Reshaping a nanobody's interface with a Streptomyces hydrolase

The surface this nanobody covers on its target, a Streptomyces alpha/beta fold hydrolase (possibly one domain of it), centres on a strand near the N terminus and takes in neighbouring loops and helices. All structures here are computed rather than measured, as is every verdict on whether a substitution helps, harms or maintains binding.

Target: MAESVAHYDWGGDGPPLVLLHGLAGYAGEWEAVAVRLRARGHRVVAMDLRGHGDSERKPGDTGASAHARDVAGLLDRLGLGPAVLVGQSLGGRVALRTAHEHPRLVRALALVEADARPASDVRPT

Starting nanobody: QVKLEESGGGSVQTGGSLRLTCAASGRIDSSYTMGWFRQAPGKEREFVSGIILSDGHSGYADSVKGRFTISRDNAKNTVDLQMNSLKPEDTAIYYCAALKGNYITTRESRWAYWGQGTQVTVSS

The predicted pose of the binder on its target:
Amino acid sequence: MAESVAHYDWGGDGPPLVLLHGLAGYAGEWEAVAVRLRARGHRVVAMDLRGHGDSERKPGDTGASAHARDVAGLLDRLGLGPAVLVGQSLGGRVALRTAHEHPRLVRALALVEADARPASDVRPT
Amino acid sequence: QVKLEESGGGSVQTGGSLRLTCAASGRIDSSYTMGWFRQAPGKEREFVSGIILSDGHSGYADSVKGRFTISRDNAKNTVDLQMNSLKPEDTAIYYCAALKGNYITTRESRWAYWGQGTQVTVSS
Repeated sequence: MAESVAHYDWGGDGPPLVLLHGLAGYAGEWEAVAVRLRARGHRVVAMDLRGHGDSERKPGDTGASAHARDVAGLLDRLGLGPAVLVGQSLGGRVALRTAHEHPRLVRALALVEADARPASDVRPT
Repeated sequence: QVKLEESGGGSVQTGGSLRLTCAASGRIDSSYTMGWFRQAPGKEREFVSGIILSDGHSGYADSVKGRFTISRDNAKNTVDLQMNSLKPEDTAIYYCAALKGNYITTRESRWAYWGQGTQVTVSS
């Protein structure tokens, strides 16, 4: 069964994007990116992967198929699909597995390098 | 500051309906999102529904989807939650909440303003 995941929903009527964070991250890291994507007309959603953020922190299964089921479950619950999955690091592996196991739910993949924050706003700390 | 005041709670039988209203006052405008959380005895508070005030985009927890409807009246700064087909599992204290931003999140910590809560009791 897919886990019930915590998520952010910026709304929008355009093509759906699901934003997937990396290891030790959470969905809120995408806020600046999500605002920009929403302004360009996309439907934008981000989720906390299992074991992260406000999603179940001690899941029994952390395998790639389990993550993929969570993405599929979120899309189903929100009535979204097919969507573009945008994944950073771990989120990229989740996006790839989701496309493999649930191809009818995935329109495309965008694999993002190690930092999801906008380059213009990021300062080393 | 934003102040939130819930009304409309009470007791109904299974299958009944209730309408909750949240009145917001203070520095609130269309840059906010309003919503409802609930807390059943012995459980953690959970997201129920939210609505982005600027465009009316709304979202629902799975457990209430199809039975509950959230709506807004920006002229009155109110948000209503129409609750139909109520079940004993819906028994909880319902809290109105607000955040500054045009998004809905299930993450409780992002909601900066909270009402005192109103009790809903659904009997069999």

Initially, the binder's CDR3 loop lies along that strand, with Ile104 and Thr106 bonding backbone to backbone with target Asp9 and His7. Its CDR2 loop reaches target Asp9, Gly11 and Arg38, while its framework meets target Arg77. Each variant is made from, and compared with, the parent sequence, meaning the best design so far. Residues belong to the binder unless marked as the target's.

What does p.His57Gly/p.Ile104Val do?

Result: The modelled interaction gets much weaker. His57 hydrogen-bonds to target Asp9 and rests against it and target Gly11, whereas glycine holds no lasting contact. Val104 keeps its backbone bond, so the missing histidine is the likelier cause.

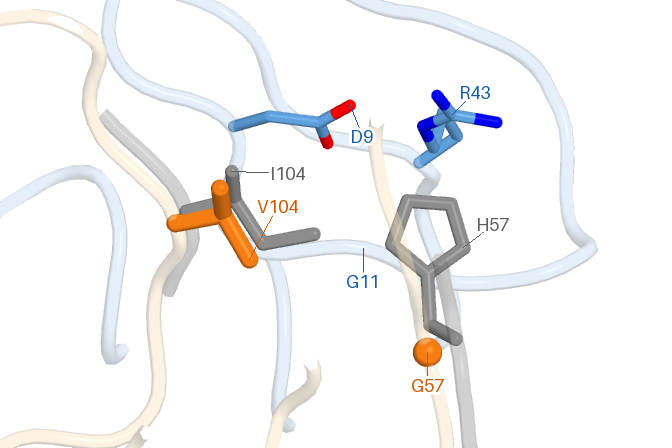
Close-up of p.His57Gly/p.Ile104Val near target Asp9, Gly11 and Arg43, with old side chains gray, new ones orange and target residues blue. Here and below, any dashes link polar atoms that lie close in one sampled model; only those that persist from model to model count as bonds in the text.

How does p.Ile52Tyr/p.Arg107Tyr fare?

Result: A large predicted loss. Ile52 only grazes the target, but Arg107 forms salt bridges with target Asp48 and Asp54 and lies against target Tyr8 and Tyr26. Tyrosine cannot replace that charge, although the variant cannot be placed reliably and either substitution could be responsible.

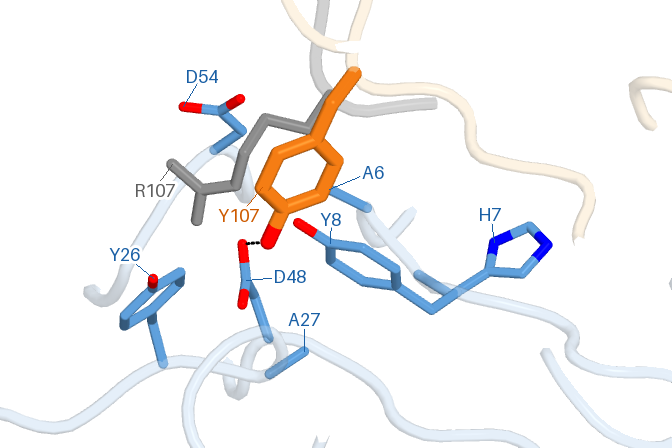
The substitution p.Arg107Tyr among target Tyr8, Tyr26, Asp48 and Asp54.

What follows from p.His57Asn/p.Asn102Phe/p.Tyr103Phe?

Result: The modelled interface deteriorates sharply, leaving no dependable pose. The substitutions remove the ring at 57, enlarge a residue that brushes target Trp10, and strip the hydroxyl from Tyr103, which sits against target Tyr8 and Trp10. Their effects cannot be separated.

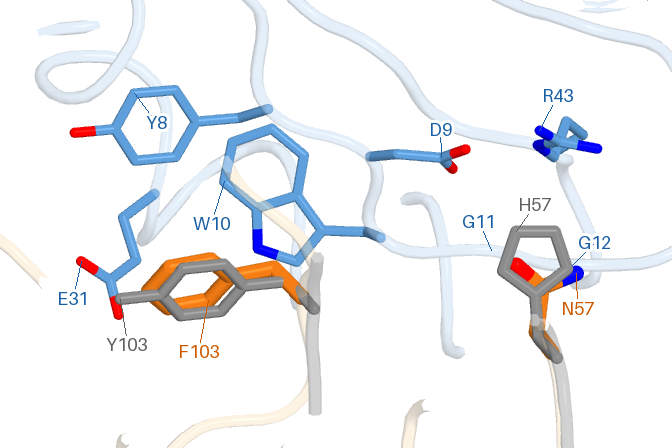
View of p.His57Asn/p.Tyr103Phe with target Tyr8, Asp9 and Trp10.

Does p.Thr106Asp make a difference?

Result: Predicted binding is about unchanged, and the parent sequence stays. Aspartate touches target His7 without threonine's hydrogen bonds to its backbone, and Arg107 loses its contact with target Tyr26 and its bridge to target Asp54. The contacts do not explain why this costs so little.

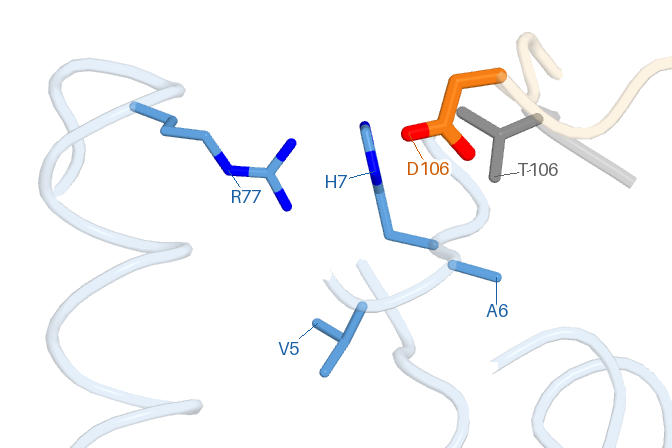
The substitution p.Thr106Asp beside target Ala6, His7 and Arg77.

What happens with p.Arg107Trp?

Result: The modelled interaction gets weaker. Tryptophan leans on target Ala6 and Asp54, but arginine's salt bridges are gone. A neutral ring seems to suit this acidic patch less well than a positive charge.

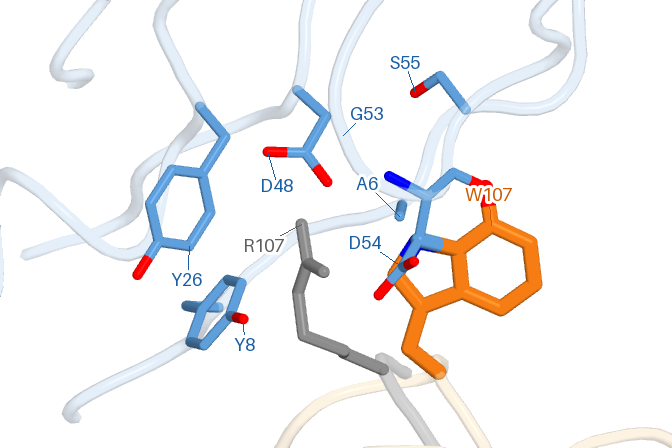
View of p.Arg107Trp with target Ala6, Asp48 and Asp54.

What is the effect of p.Leu99Phe/p.Glu108Ala/p.Ala112Asp, all in CDR3?

Result: A predicted loss. Of the old residues, only Glu108 even skims the target, and none of the new ones engages it steadily. Arg110 comes away from target Tyr8, suggesting an indirect effect on loop shape.

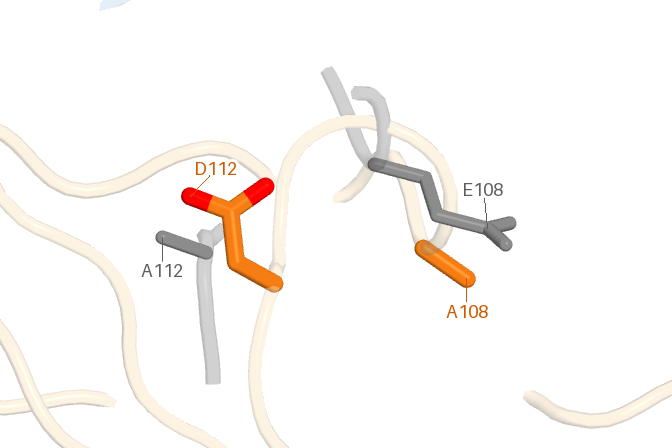
Close-up of p.Glu108Ala/p.Ala112Asp, with no target residue near enough to draw.

How does the interface respond to p.Ile104Pro?

Result: It deteriorates greatly in the model, with no trustworthy placement. Ile104 pairs with the backbone of target Asp9. Proline lacks an amide hydrogen and restricts the backbone, so it probably disrupts that pairing.

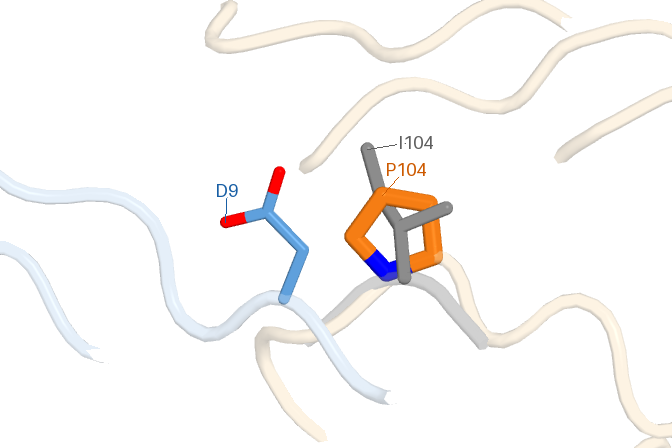
The p.Ile104Pro variant laid onto the parent's pose beside target Asp9.

What does p.His57Arg bring?

Result: A large predicted loss, and an uncertain pose. Arginine might seem a natural partner for target Asp9, but it is longer and more flexible than histidine, and nearby target Arg43 may repel it.

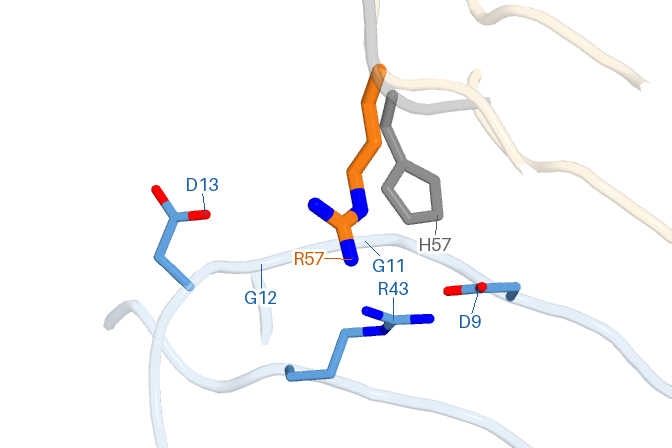
The substitution p.His57Arg near target Asp9, Gly11 and Arg43.

What comes of p.His57Gly/p.Arg110His?

Result: The modelled interaction becomes far weaker, and the binder has no settled position. Glycine again removes the side chain bonded to target Asp9, while His110 may be too short to reach target Tyr8 as arginine does.

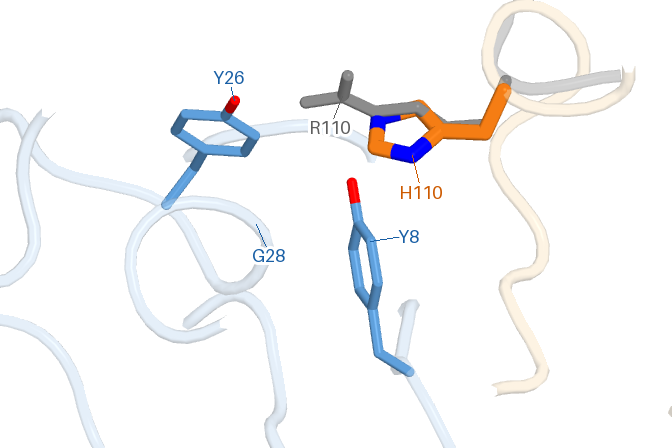
View of p.Arg110His with target Tyr8, Tyr26 and Gly28.

How does p.Thr33Val/p.Asn102Asp/p.Glu108Ala compare?

Result: The modelled interface deteriorates severely. Position 33, in CDR1, has no stable contact before or after, Asp102 just brushes target Trp10 and now Val35, and position 108 remains marginal. These faint contacts do not account for the outcome.

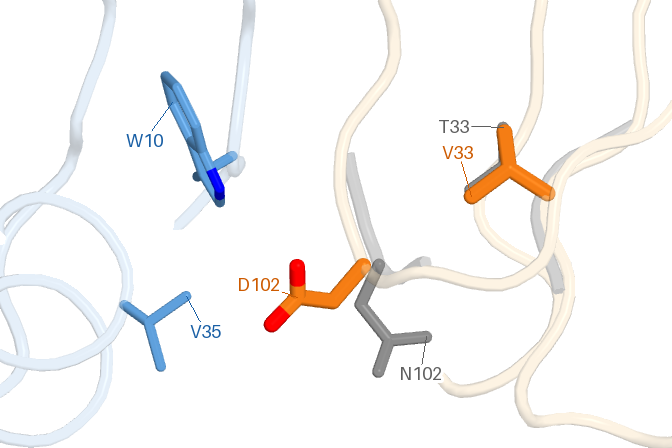
Close-up of p.Thr33Val/p.Asn102Asp with target Trp10 and Val35.

What does p.Ile52Tyr do alone?

Result: The predicted loss is large, with no reliable pose. Ile52 lightly touches target Asp9, Trp10 and Gly11, and a tyrosine ring probably finds too little room there. This substitution could by itself explain the earlier result with p.Arg107Tyr.

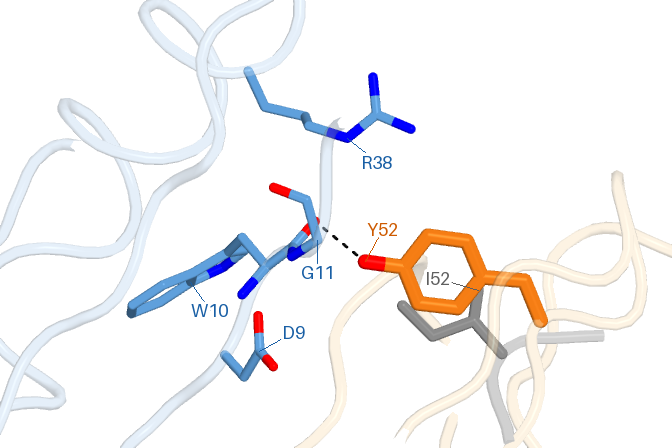
The substitution p.Ile52Tyr beside target Asp9, Trp10 and Gly11.

Where does p.Asp55Tyr/p.Thr106Pro lead?

Result: To a weaker modelled interaction. Tyr55 trades the salt bridge with target Arg38 for packing and a hydrogen bond there, and also bonds to the backbone of target Trp10. Pro106 touches target His7 but forfeits the hydrogen bonds, while Asp62 and Arg107 lose some packing. Since Asp106 shed the same bonds harmlessly, the lost charge or proline's rigidity may matter more.

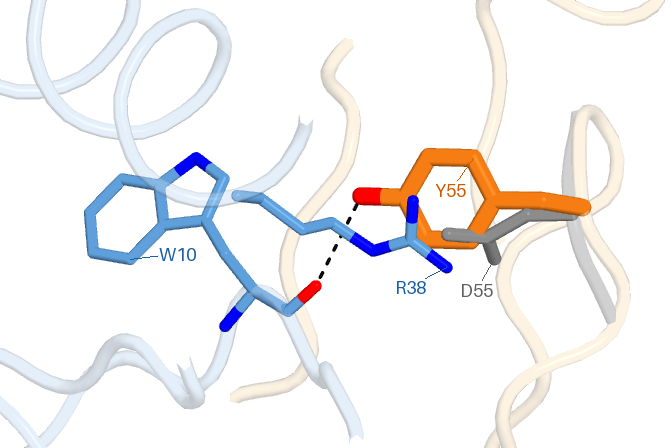
View of p.Asp55Tyr near target Trp10 and Arg38, with the old binder laid onto the new pose.

What about p.Asp55Arg/p.Tyr103Arg/p.Arg110Trp?

Result: A steep predicted loss, without a credible pose. Arg55 would face target Arg38 with a like charge, and both other substitutions replace residues resting on target Tyr8. Any of them could contribute.

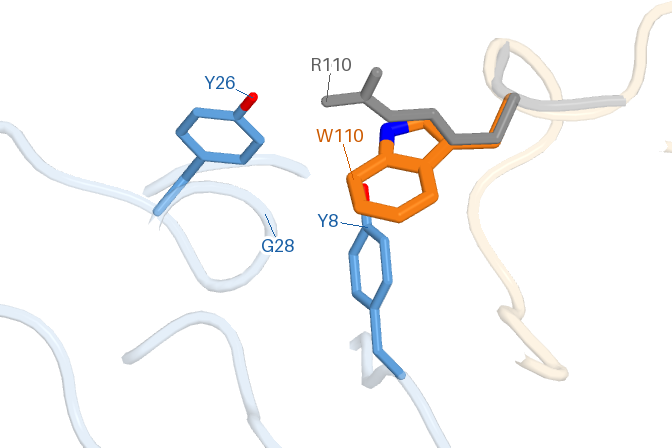
The substitution p.Arg110Trp near target Tyr8 and Tyr26, with the variant laid onto the parent's pose.

How does p.Thr105Ile/p.Thr106Glu perform?

Result: The modelled interface improves, and this variant becomes the parent sequence. Both threonines' hydrogen bonds to target His7 go, but Ile105 still lies against target Tyr8 and Glu106 forms a salt bridge with target Arg77. Arg110 gains a bridge to target Asp54, although it and Arg107 lose their packing on the target's tyrosines. The new charge pairs and a more hydrophobic residue at 105 plausibly outweigh the losses.

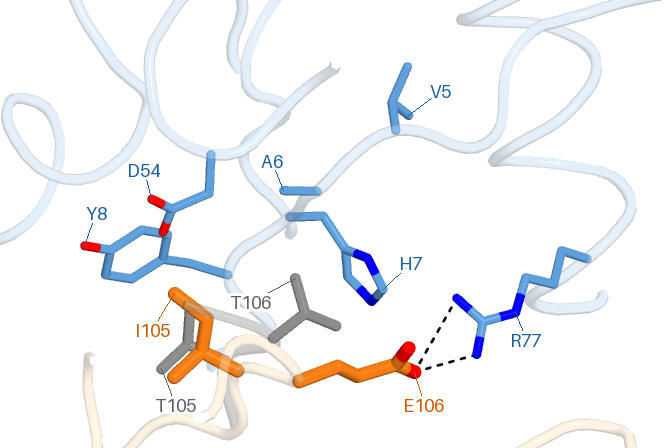
Close-up of p.Thr105Ile/p.Thr106Glu with target His7, Tyr8 and Arg77.

What follows from p.Ser109Arg?

Result: A predicted gain, carried into the parent sequence. Serine has no lasting contact, whereas arginine reaches target Asp54 and forms a salt bridge. Arg107 gives up its own bridge to that residue and settles against target Ala6. The acidic patch apparently welcomes another positive side chain.

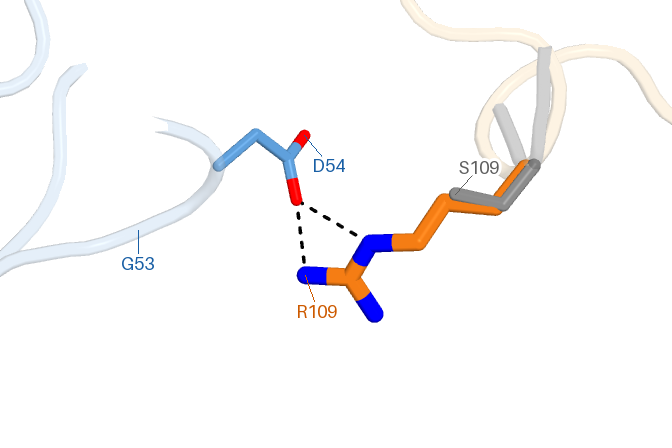
The substitution p.Ser109Arg beside target Gly53 and Asp54.

What happens with p.Tyr103Asn/p.Glu106Val?

Result: The modelled interaction gets much weaker, and the pose becomes uncertain. Small, polar asparagine probably covers target Tyr8 and Trp10 poorly, and valine cannot keep the salt bridge with target Arg77. Neither effect is isolated.

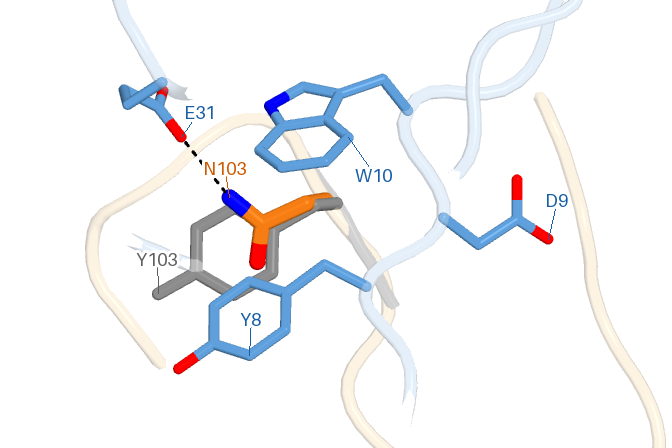
View of p.Tyr103Asn with target Tyr8, Trp10 and Glu31.

How does p.His57Tyr/p.Tyr103Met/p.Glu106Asp fare?

Result: The modelled interaction gets stronger, and all three substitutions enter the parent sequence. Tyr57 preserves histidine's contacts and adds packing and a hydrogen bond with target Arg43. Flexible Met103 keeps target Trp10 and exchanges target Tyr8 for Glu31. Asp106 restores backbone pairing with target His7 and bonds to its side chain, but drops the bridge to target Arg77, as does Asp62. Arg110 now bonds to target Tyr8 and rests on target Tyr26. No single substitution can claim the credit.

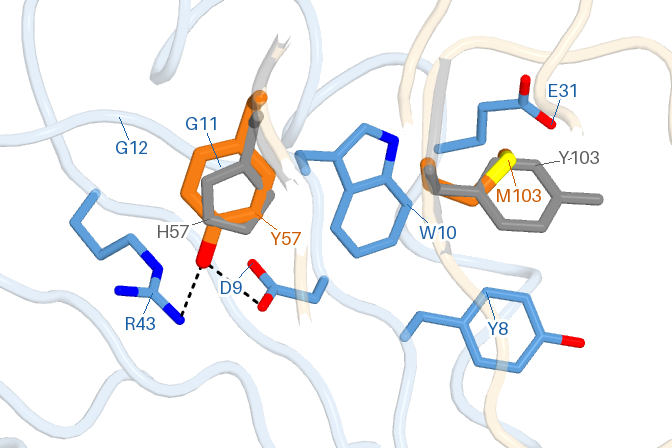
Close-up of p.His57Tyr/p.Tyr103Met with target Asp9, Trp10, Glu31 and Arg43.

What is the effect of p.Asp55Glu/p.Tyr57Leu?

Result: A large predicted loss, with no dependable placement. Leucine cannot make tyrosine's hydrogen bonds to target Asp9 and Arg43. Glutamate retains the charge facing target Arg38, but its extra length may also interfere.

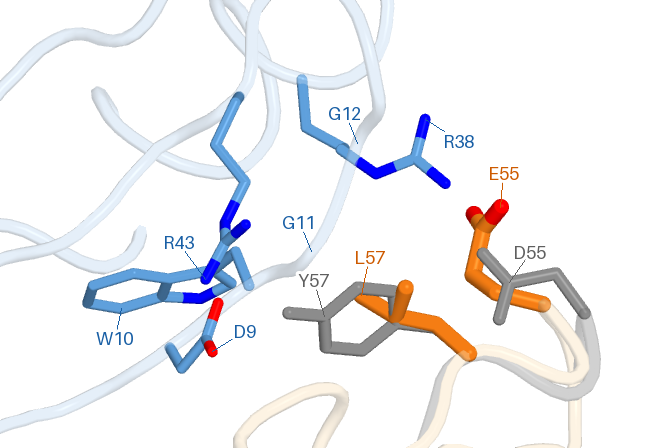
The p.Asp55Glu/p.Tyr57Leu variant laid onto the parent's pose near target Asp9, Arg38 and Arg43.

The best design overall carries p.His57Tyr/p.Tyr103Met/p.Thr105Ile/p.Thr106Asp/p.Ser109Arg. Its modelled interaction is far stronger than the starting nanobody's, and its interface is predicted with confidence.

Final nanobody: QVKLEESGGGSVQTGGSLRLTCAASGRIDSSYTMGWFRQAPGKEREFVSGIILSDGYSGYADSVKGRFTISRDNAKNTVDLQMNSLKPEDTAIYYCAALKGNMIIDRERRWAYWGQGTQVTVSS

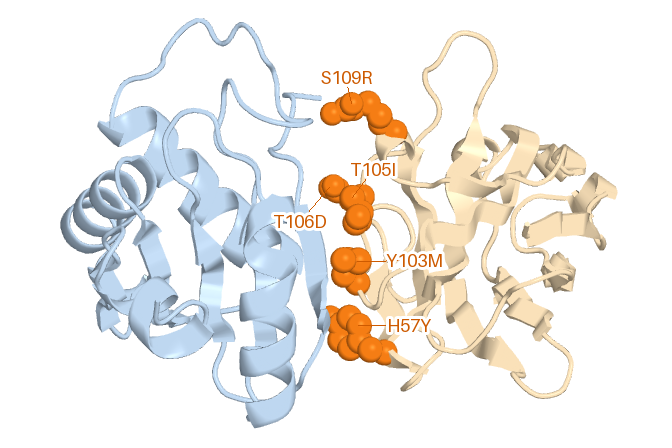
The whole final complex, with the target pale blue, the binder pale orange and side chains that differ from the start as orange spheres.

The predictions favor a binder whose CDR3 backbone pairs with the target strand, through position 104 to target Asp9 and, in the best design, through an aspartate at 106 to target His7. Alongside, they favor sizeable hydrophobic side chains at 103 and 105, covering target Trp10 and Tyr8, and arginines at 107, 109 and 110 around target Asp54. In CDR2, they favor aspartate at 55 opposite target Arg38 and a hydrogen-bonding ring at 57 over target Asp9, while framework Lys65 holds the backbone of target Arg77. Several of these preferences are inferred from substitutions made together.

The predictions argue against a bulky ring at 52, arginine at 57, proline at 104 and a neutral aromatic at 107. Less certainly, they also disfavor other ringless residues at 57 and strongly polar ones at 103. Even positions that scarcely meet the target can bring a predicted loss when changed.